A binder for this site on a BolA family transcriptional regulator from the Erythrobacter/Porphyrobacter group faced a mixed chemical problem. Leucine, alanine and proline side chains on helices and loops lay beside a lysine and polar amides, so covering the nonpolar surface meant accommodating charge and hydrogen bonding too. The binder was a 113-residue nanobody, numbered here sequentially along its chain rather than by an antibody scheme. All structures and effects on binding came from prediction, not from laboratory measurement.

Target sequence: MPMTASQIEEAILTALPGARVELTDLAGDDDHWAATVTAPQFAGLSRVAQHKLVYNALGGRMGGVLHALQVTTVVPK

Starting binder: DVQLVESGGGLVQPGGSLRLSCAASESISSLLLVAWYRQGPGEQRELVAVIFSNGDTIYADSVKGRFTISRDNAKNMVYLLMSNLRPEDTAVYYCNRGFAPPWGQGTQVTVSS

In silico complex, binder last:
């Protein structure tokens, strides 16, 4: 089953303490999401590594979510 | 709770190698990730490397190509192999399951110039 916005946000925040997550439902269908993730863990990482961190923080427990999630990463000031 | 204990630190010359160990009190196969952090004198703690349960790895740009993170699920160990060490790698190194407290005592790595 697809994850809700709250489930996606909670999974990211649990894996990346101190992060901020902003989600947008791209199609209004609770299935296609854009996430802007701001996390202190991103400092010193390439953009590819930052995205990899977000997708792996969601783990394998969410069937299908990875293909339906667009990610923008932000390093906090 | 899972306890993670760092060891293997020491004094090493520039260009040298050192392997850090992170011993877990219970199975690491149930952890989403294990991360190595480091904190140099007067600096904030920074992420060094991550290994995920699926075997994926992430490295900070400053250590990519020099450090290798690995895991041994049978021994409940995570390792950080540090090669071609530089004075700026001097820090207390910590392993952690979730990027957040509690932090262990860490293990000191000193690269003398």
């Amino acid at each position: 089953m697809p994850m809700t916005a709250s489930q996606i946000e909670e999974a990211i925040l649990t894996a990346l303490p101190g992060a901020r997550v902003e989600l947008t439902d791209l199609a209004g269908d609770d299935d296609h999401w854009a996430a802007t993730v701001t996390a202190p863990q991103f400092a010193g990482l390439s953009r590819v590594a930052q995205h990899k961190l977000v997708y792996n923080a969601l783990g394998g427990r969410m069937g299908g979510v990875l293909h339906a999630l667009q990610v923008t990463t932000v390093v906090p000031k | 709770d899972v306890q993670l204990v760092e060891s293997g630190g020491g004094l090493v010359q520039p260009g040298g190698s050192l392997r850090l160990s992170c011993a877990a009190s219970e199975s690491i196969s149930s952890l989403l990730l294990v991360a190595w952090y480091r904190q140099g004198p007067g600096e904030q703690r920074e992420l060094v490397a991550v290994i995920f349960s699926n075997g994926d790895t992430i490295y900070a740009d400053s250590v990519k190509g020099r450090f290798t993170i690995s895991r041994d699920n049978a021994k409940n160990m995570v390792y950080l192999l540090m090669s071609n060490l530089r004075p700026e790698d001097t820090a207390v190194y910590y392993c952690n399951r979730g990027f957040a407290p509690p932090w262990g005592q860490g293990t000191q790595v000193t690269v003398s110039s």

In the starting model, the binder's CDR2 loop lay against the target helix bearing A49, K52, L53 and N56, while CDR3 reached the target's L16, P17 and Q41. In the binder's framework, L47 rested on the target's L45, and D61 made a backbone hydrogen bond with the target's G44. Each trial edited the parent sequence, meaning the best design up to that point.

Trial 1 was N54D+D56H+G98R. In CDR2, the binder's N54 and D56 had hydrogen bonded to the target's N56, with D56 also against K52; G98 in CDR3 had grazed the target's A15 and P17. Relative to the parent sequence, the edits sharply lowered predicted affinity. No reliable binding pose emerged. Disturbed hydrogen bonds or crowding by arginine could have been responsible, but the effects were not separable.

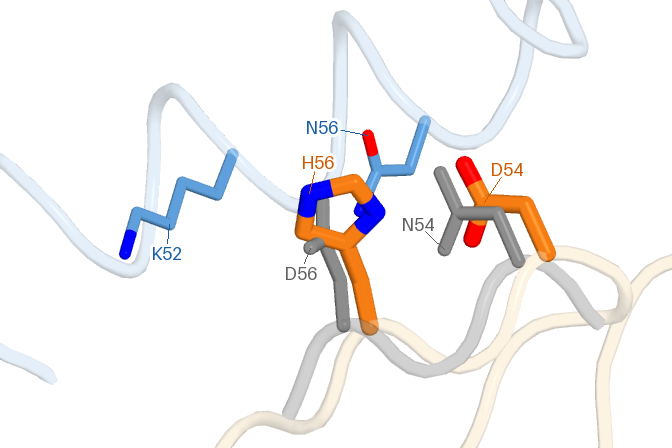
Binder edits D56H and N54D beside target K52 and N56, with old side chains gray, new ones orange and target residues blue. Dashes in these pictures mark polar contacts in a single prediction; the discussion ignores those that don't recur across predictions.

Trial 2, D56S+I58W+Y59W, stayed within CDR2. Besides D56, it replaced I58, which had nestled against the target's L45, A49, K52 and L53, and Y59, which had only brushed L45. In this variant, the modelled interaction was greatly weakened. The binder could not be placed with confidence. Tryptophan may have been too large for the space at 58, although either other edit could have contributed.

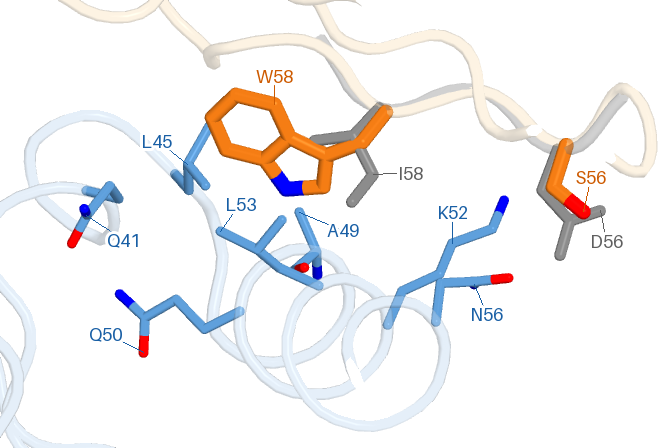
I58W and D56S overlaid on the parent's pose, near target L45, A49, K52, L53 and N56.

Trial 3 made the single CDR3 edit F99H. The phenylalanine had lain against the target's L16, P17, Q41 and L53. The variant lost much of its predicted affinity and had no dependable pose. Histidine retains a flat ring but is smaller and more polar, so it probably suited this largely nonpolar patch poorly.

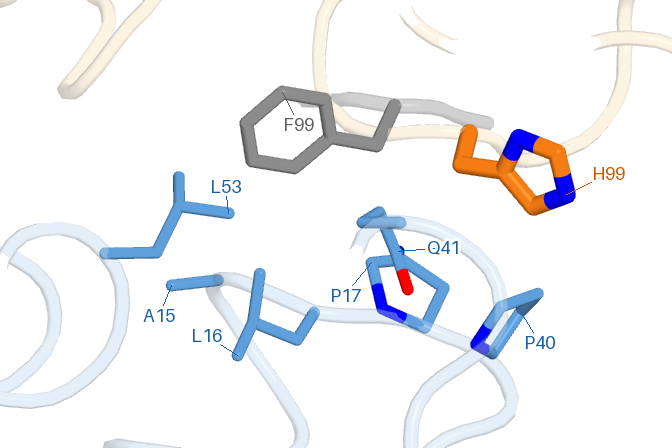
F99H among target L16, P17, Q41 and L53.

Trial 4 combined L32Y+T57S+G98A. The binder's L32, in CDR1, had skimmed the target's A15 and N56, T57 had made a backbone hydrogen bond to K52, and G98 had lain near A15 and P17. The combination seemed to do little to predicted binding. Y32 leaned on the target's N56 and hydrogen bonded to the backbone of N56 and A57, S57 kept the bond to K52, and A98 grazed P17. The binder's D56 also formed a salt bridge with K52. These added polar contacts may merely have repaid the cost of displacing water, and the edits were not retained.

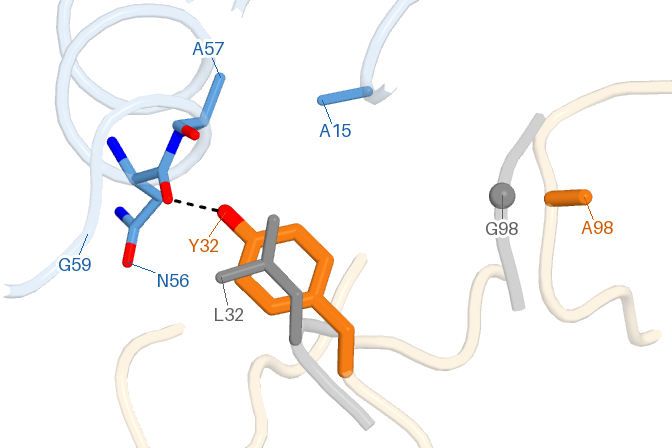
L32Y and G98A near target A15, N56, A57 and G59.

Trial 5, F99R, again replaced the ring lying on the target's L16, P17, Q41 and L53. With this edit, the binder was predicted to hold the target far less firmly. No credible pose was found, plausibly because arginine brought a strongly hydrated charge to a patch with no acidic partner.

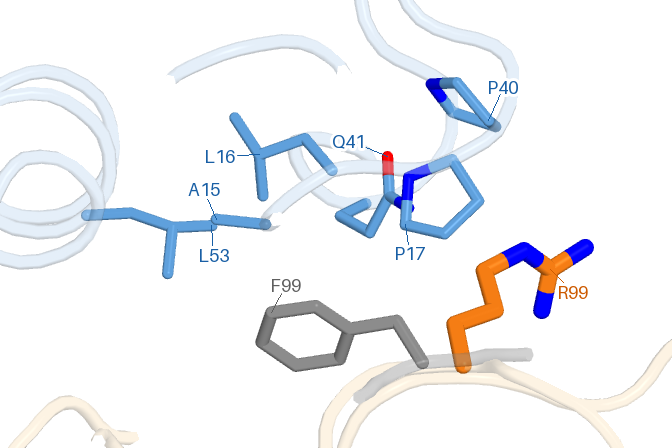
F99R overlaid on the parent's pose, among target L16, P17, Q41 and L53.

Trial 6 was L32Y+I58Y+F99V, altering the lightly engaged L32 together with the binder residues that covered the target's L53 from CDR2 and CDR3. This set tended to worsen computed binding severely, leaving the pose uncertain. Tyrosine added bulk at 58 while valine removed it at 99, and either could have spoiled the fit.

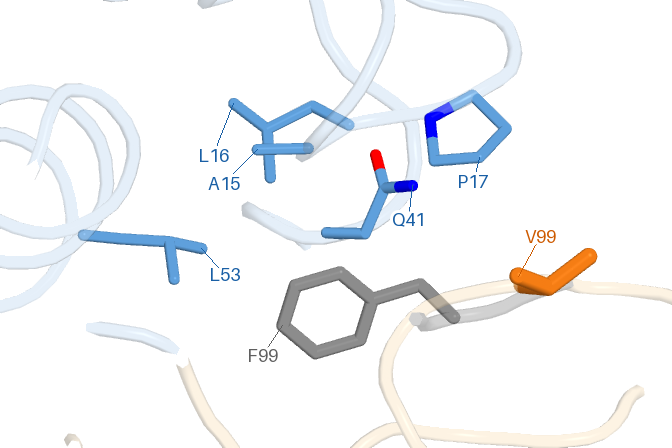
F99V overlaid on the parent's pose, near target L16, P17, Q41 and L53.

Trial 7 made I58D alone, replacing the binder's contact with the target's L45, A49, K52 and L53. Against the parent sequence, predicted affinity fell steeply, and no convincing pose remained. Aspartate might in principle pair with K52, but here it probably sacrificed hydrophobic packing and put a charge among nonpolar groups.

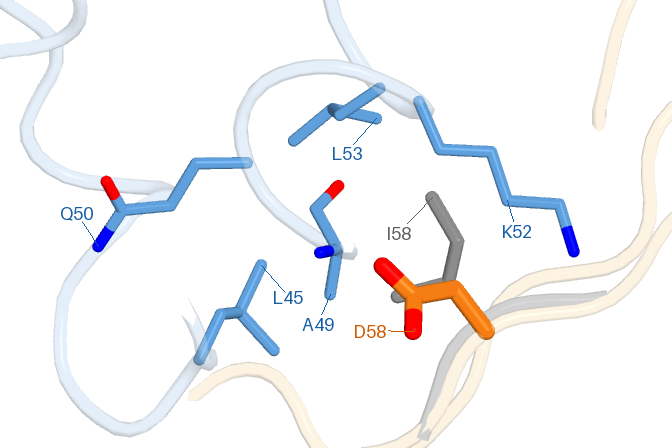
I58D overlaid on the parent's pose, near target L45, A49, K52 and L53.

Trial 8 was D56I. The binder's aspartate had rested on the target's K52 and hydrogen bonded to the target's N56. In the D56I variant, the predicted interaction was strengthened. Isoleucine lay against both residues, and the binder's F52 gained contact with the target's A57. Lysine has a long hydrocarbon stem beneath its charge, and covering such surface with a nonpolar group apparently outweighed the lost hydrogen bond. D56I entered the parent sequence.

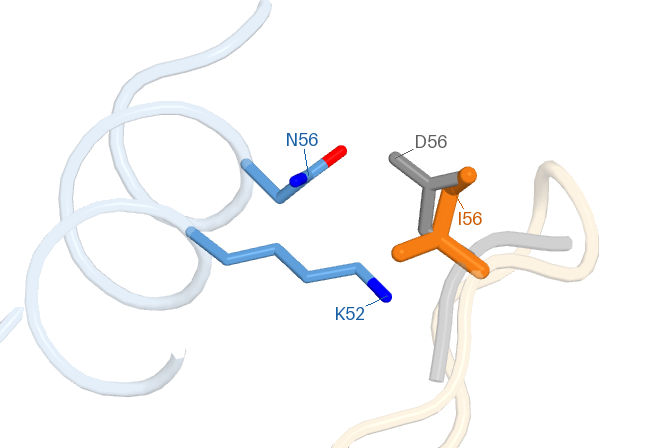
D56I beside target K52 and N56.

Trial 9 introduced T57Y+Y59R+A100K. The binder's T57 had bonded to the target's K52 through the backbone, Y59 had brushed L45 and A49, and A100 in CDR3 had rested on P17. The variant gained predicted affinity. Y57 preserved the backbone bond, R59 barely reached L45, and K100 still lay on P17. Elsewhere, the binder's L47 gained packing against the target's Q41, as did F99 against P17. The edited residues' own contacts did not explain the gain, which may have reflected better seating overall. All three edits were carried forward, with none individually credited.

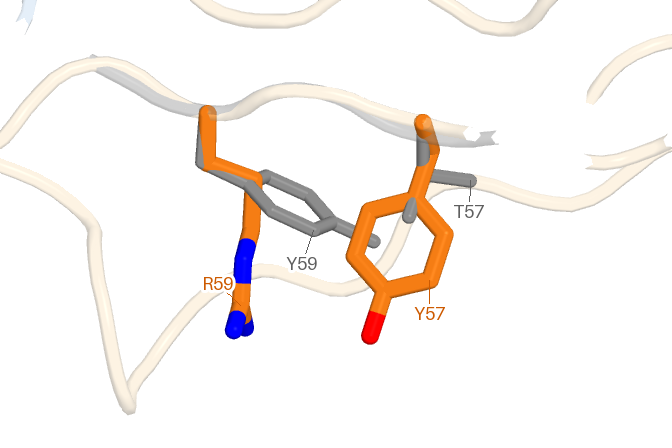
T57Y and Y59R, with no target residue close enough to be drawn.

Trial 10 was Y57V+R59L+F99D. The binder's Y57 had supplied the backbone bond to the target's K52, R59 had grazed L45, and F99 had covered L16, P17, Q41 and L53. The changes seemed to hurt predicted binding badly, and the model settled on no trustworthy pose. A charge at 99 was the likeliest cause, given the F99R result, though it was not isolated here.

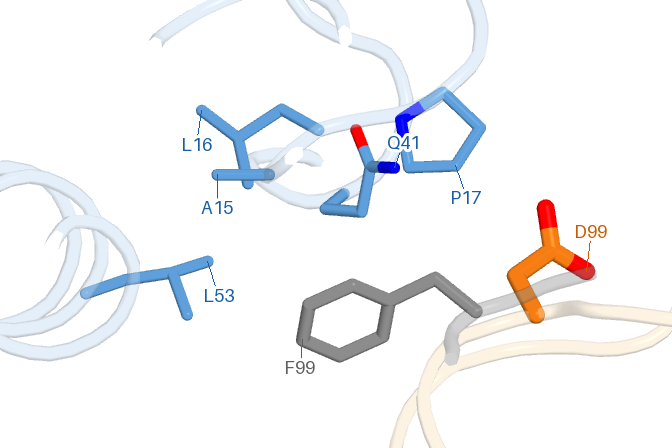
F99D overlaid on the parent's pose, near target L16, P17, Q41 and L53.

Trial 11 applied F52L+N54Y+I58M to CDR2. The binder's F52 had lain across the target's L53, N56 and A57, N54 by now barely reached N56, and I58 had pressed on K52 and L53. With these edits, the modelled binder held the target much less firmly and lacked a clear pose. Leucine and methionine preserved hydrophobicity, so shape may have mattered, or tyrosine may have crowded position 54.

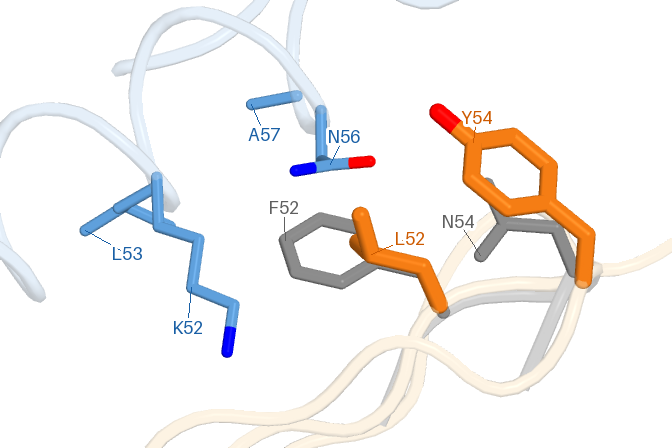
F52L and N54Y overlaid on the parent's pose, near target K52, L53, N56 and A57.

Trial 12 exchanged one positive side chain for another with R59K, where the binder's arginine had only skimmed the target's L45. The edit tended to leave predicted binding alone. Lysine made the same marginal contact, as might be expected at the interface's edge, and the parent sequence kept arginine.

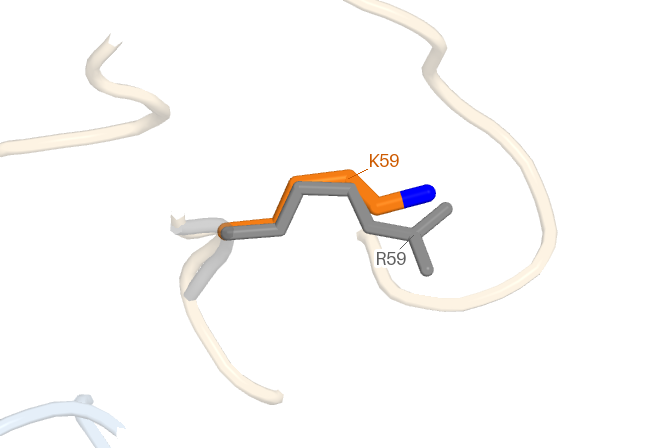
R59K, with no target residue close enough to be drawn.

Trial 13, G98L, added a side chain where the binder's glycine had grazed the target's P17. Compared with the parent sequence, it lowered predicted affinity greatly. Leucine made only glancing contact with the target's T14 and P17, while the binder's neighboring F99 lost its packing on P17. Alanine had been tolerated in trial 4, so leucine's greater bulk probably displaced the loop.

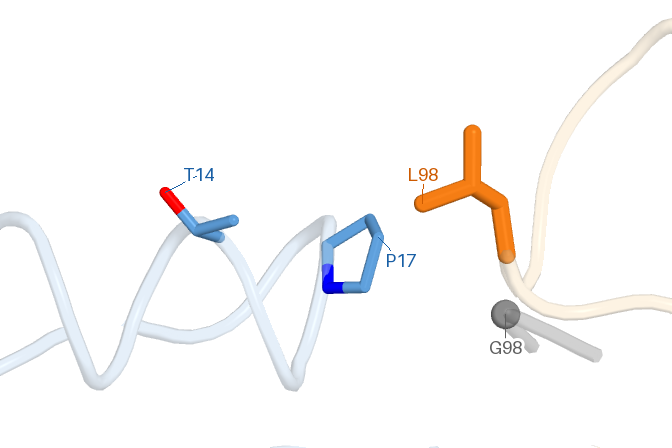
G98L beside target T14 and P17.

Trial 14 was F52W+Y57L+F99L. The binder's F52 had covered the target's L53, N56 and A57, Y57 had bonded to K52, and F99 had filled the patch around L16 and P17. In this variant, the computed interaction was much weakened, with no assured pose. Enlarging one ring and removing two others may have broken the fit, but no single edit could be blamed.

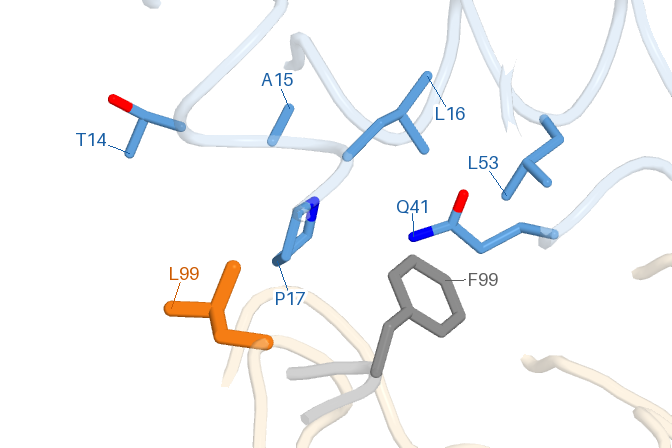
F99L overlaid on the parent's pose, near target L16, P17, Q41 and L53.

Trial 15 made L32Y alone, where the binder's leucine had come to rest on the target's A57. The variant lost a large share of its predicted affinity. Tyrosine lay against the target's R61 instead, without the hydrogen bonds seen in trial 4. Its effect apparently depended on context, since it had been tolerated with other edits in an earlier parent sequence.

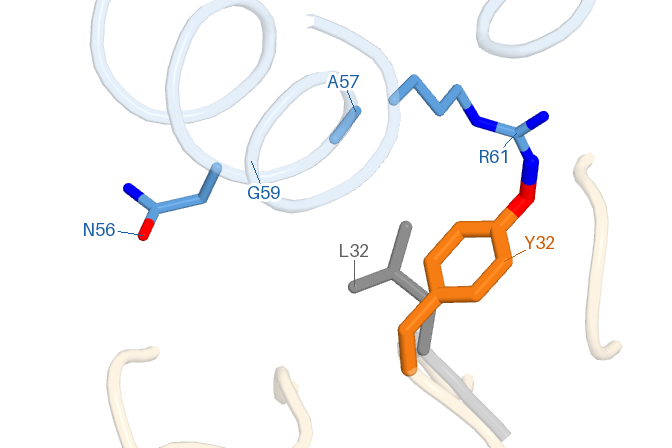
L32Y near target N56, A57, G59 and R61.

Trial 16 combined S30N+I56D+K100Y. The binder's S30, in CDR1, had made no lasting contact, I56 had covered the target's K52 and N56, and K100 had rested on P17. The combination seemed to hurt predicted binding greatly. N30 remained unengaged, Y100 lay on P17, and D56 formed a salt bridge with K52. However, the binder's L32 and F52 lost their packing on the target's A57, and L47 lost its packing on Q41. This agreed with trial 8 in favoring isoleucine over aspartate, although the other edits may have contributed.

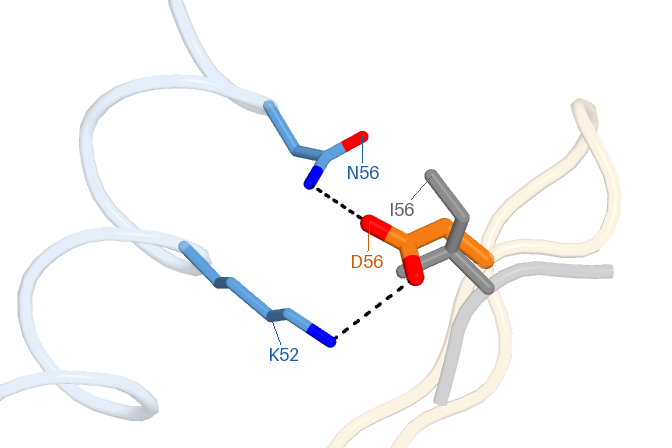
I56D beside target K52 and N56.

The best design overall came from trial 9 and carried D56I+T57Y+Y59R+A100K. It was predicted to bind far better than the starting binder, and its interface was modelled with moderate confidence.

Final binder: DVQLVESGGGLVQPGGSLRLSCAASESISSLLLVAWYRQGPGEQRELVAVIFSNGIYIRADSVKGRFTISRDNAKNMVYLLMSNLRPEDTAVYYCNRGFKPPWGQGTQVTVSS

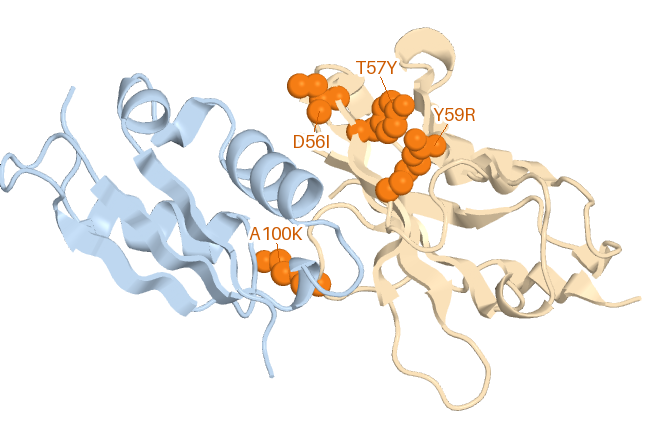
The whole final complex, with the target pale blue, the binder pale orange and side chains that differ from the start as orange spheres.

For this target, the predictions favored close nonpolar packing around its L53. On the binder, that meant phenylalanine at 99 against the target's L16, P17, Q41 and L53, and isoleucines at 56 and 58 along the helix at K52. F52 belonged to the same cluster, although it was never edited alone. The binder's L32 and L47 extended the packing, while position 57 and D61 supplied backbone hydrogen bonds. Position 59 accepted arginine or lysine, and the individual worth of Y57 and K100 remained unresolved. The predictions disfavored polar or charged replacements at 99, aspartate at 58, bulk at 98, tyrosine at 32 in the final background, and trading the packing at 56 for a salt bridge to the target's K52.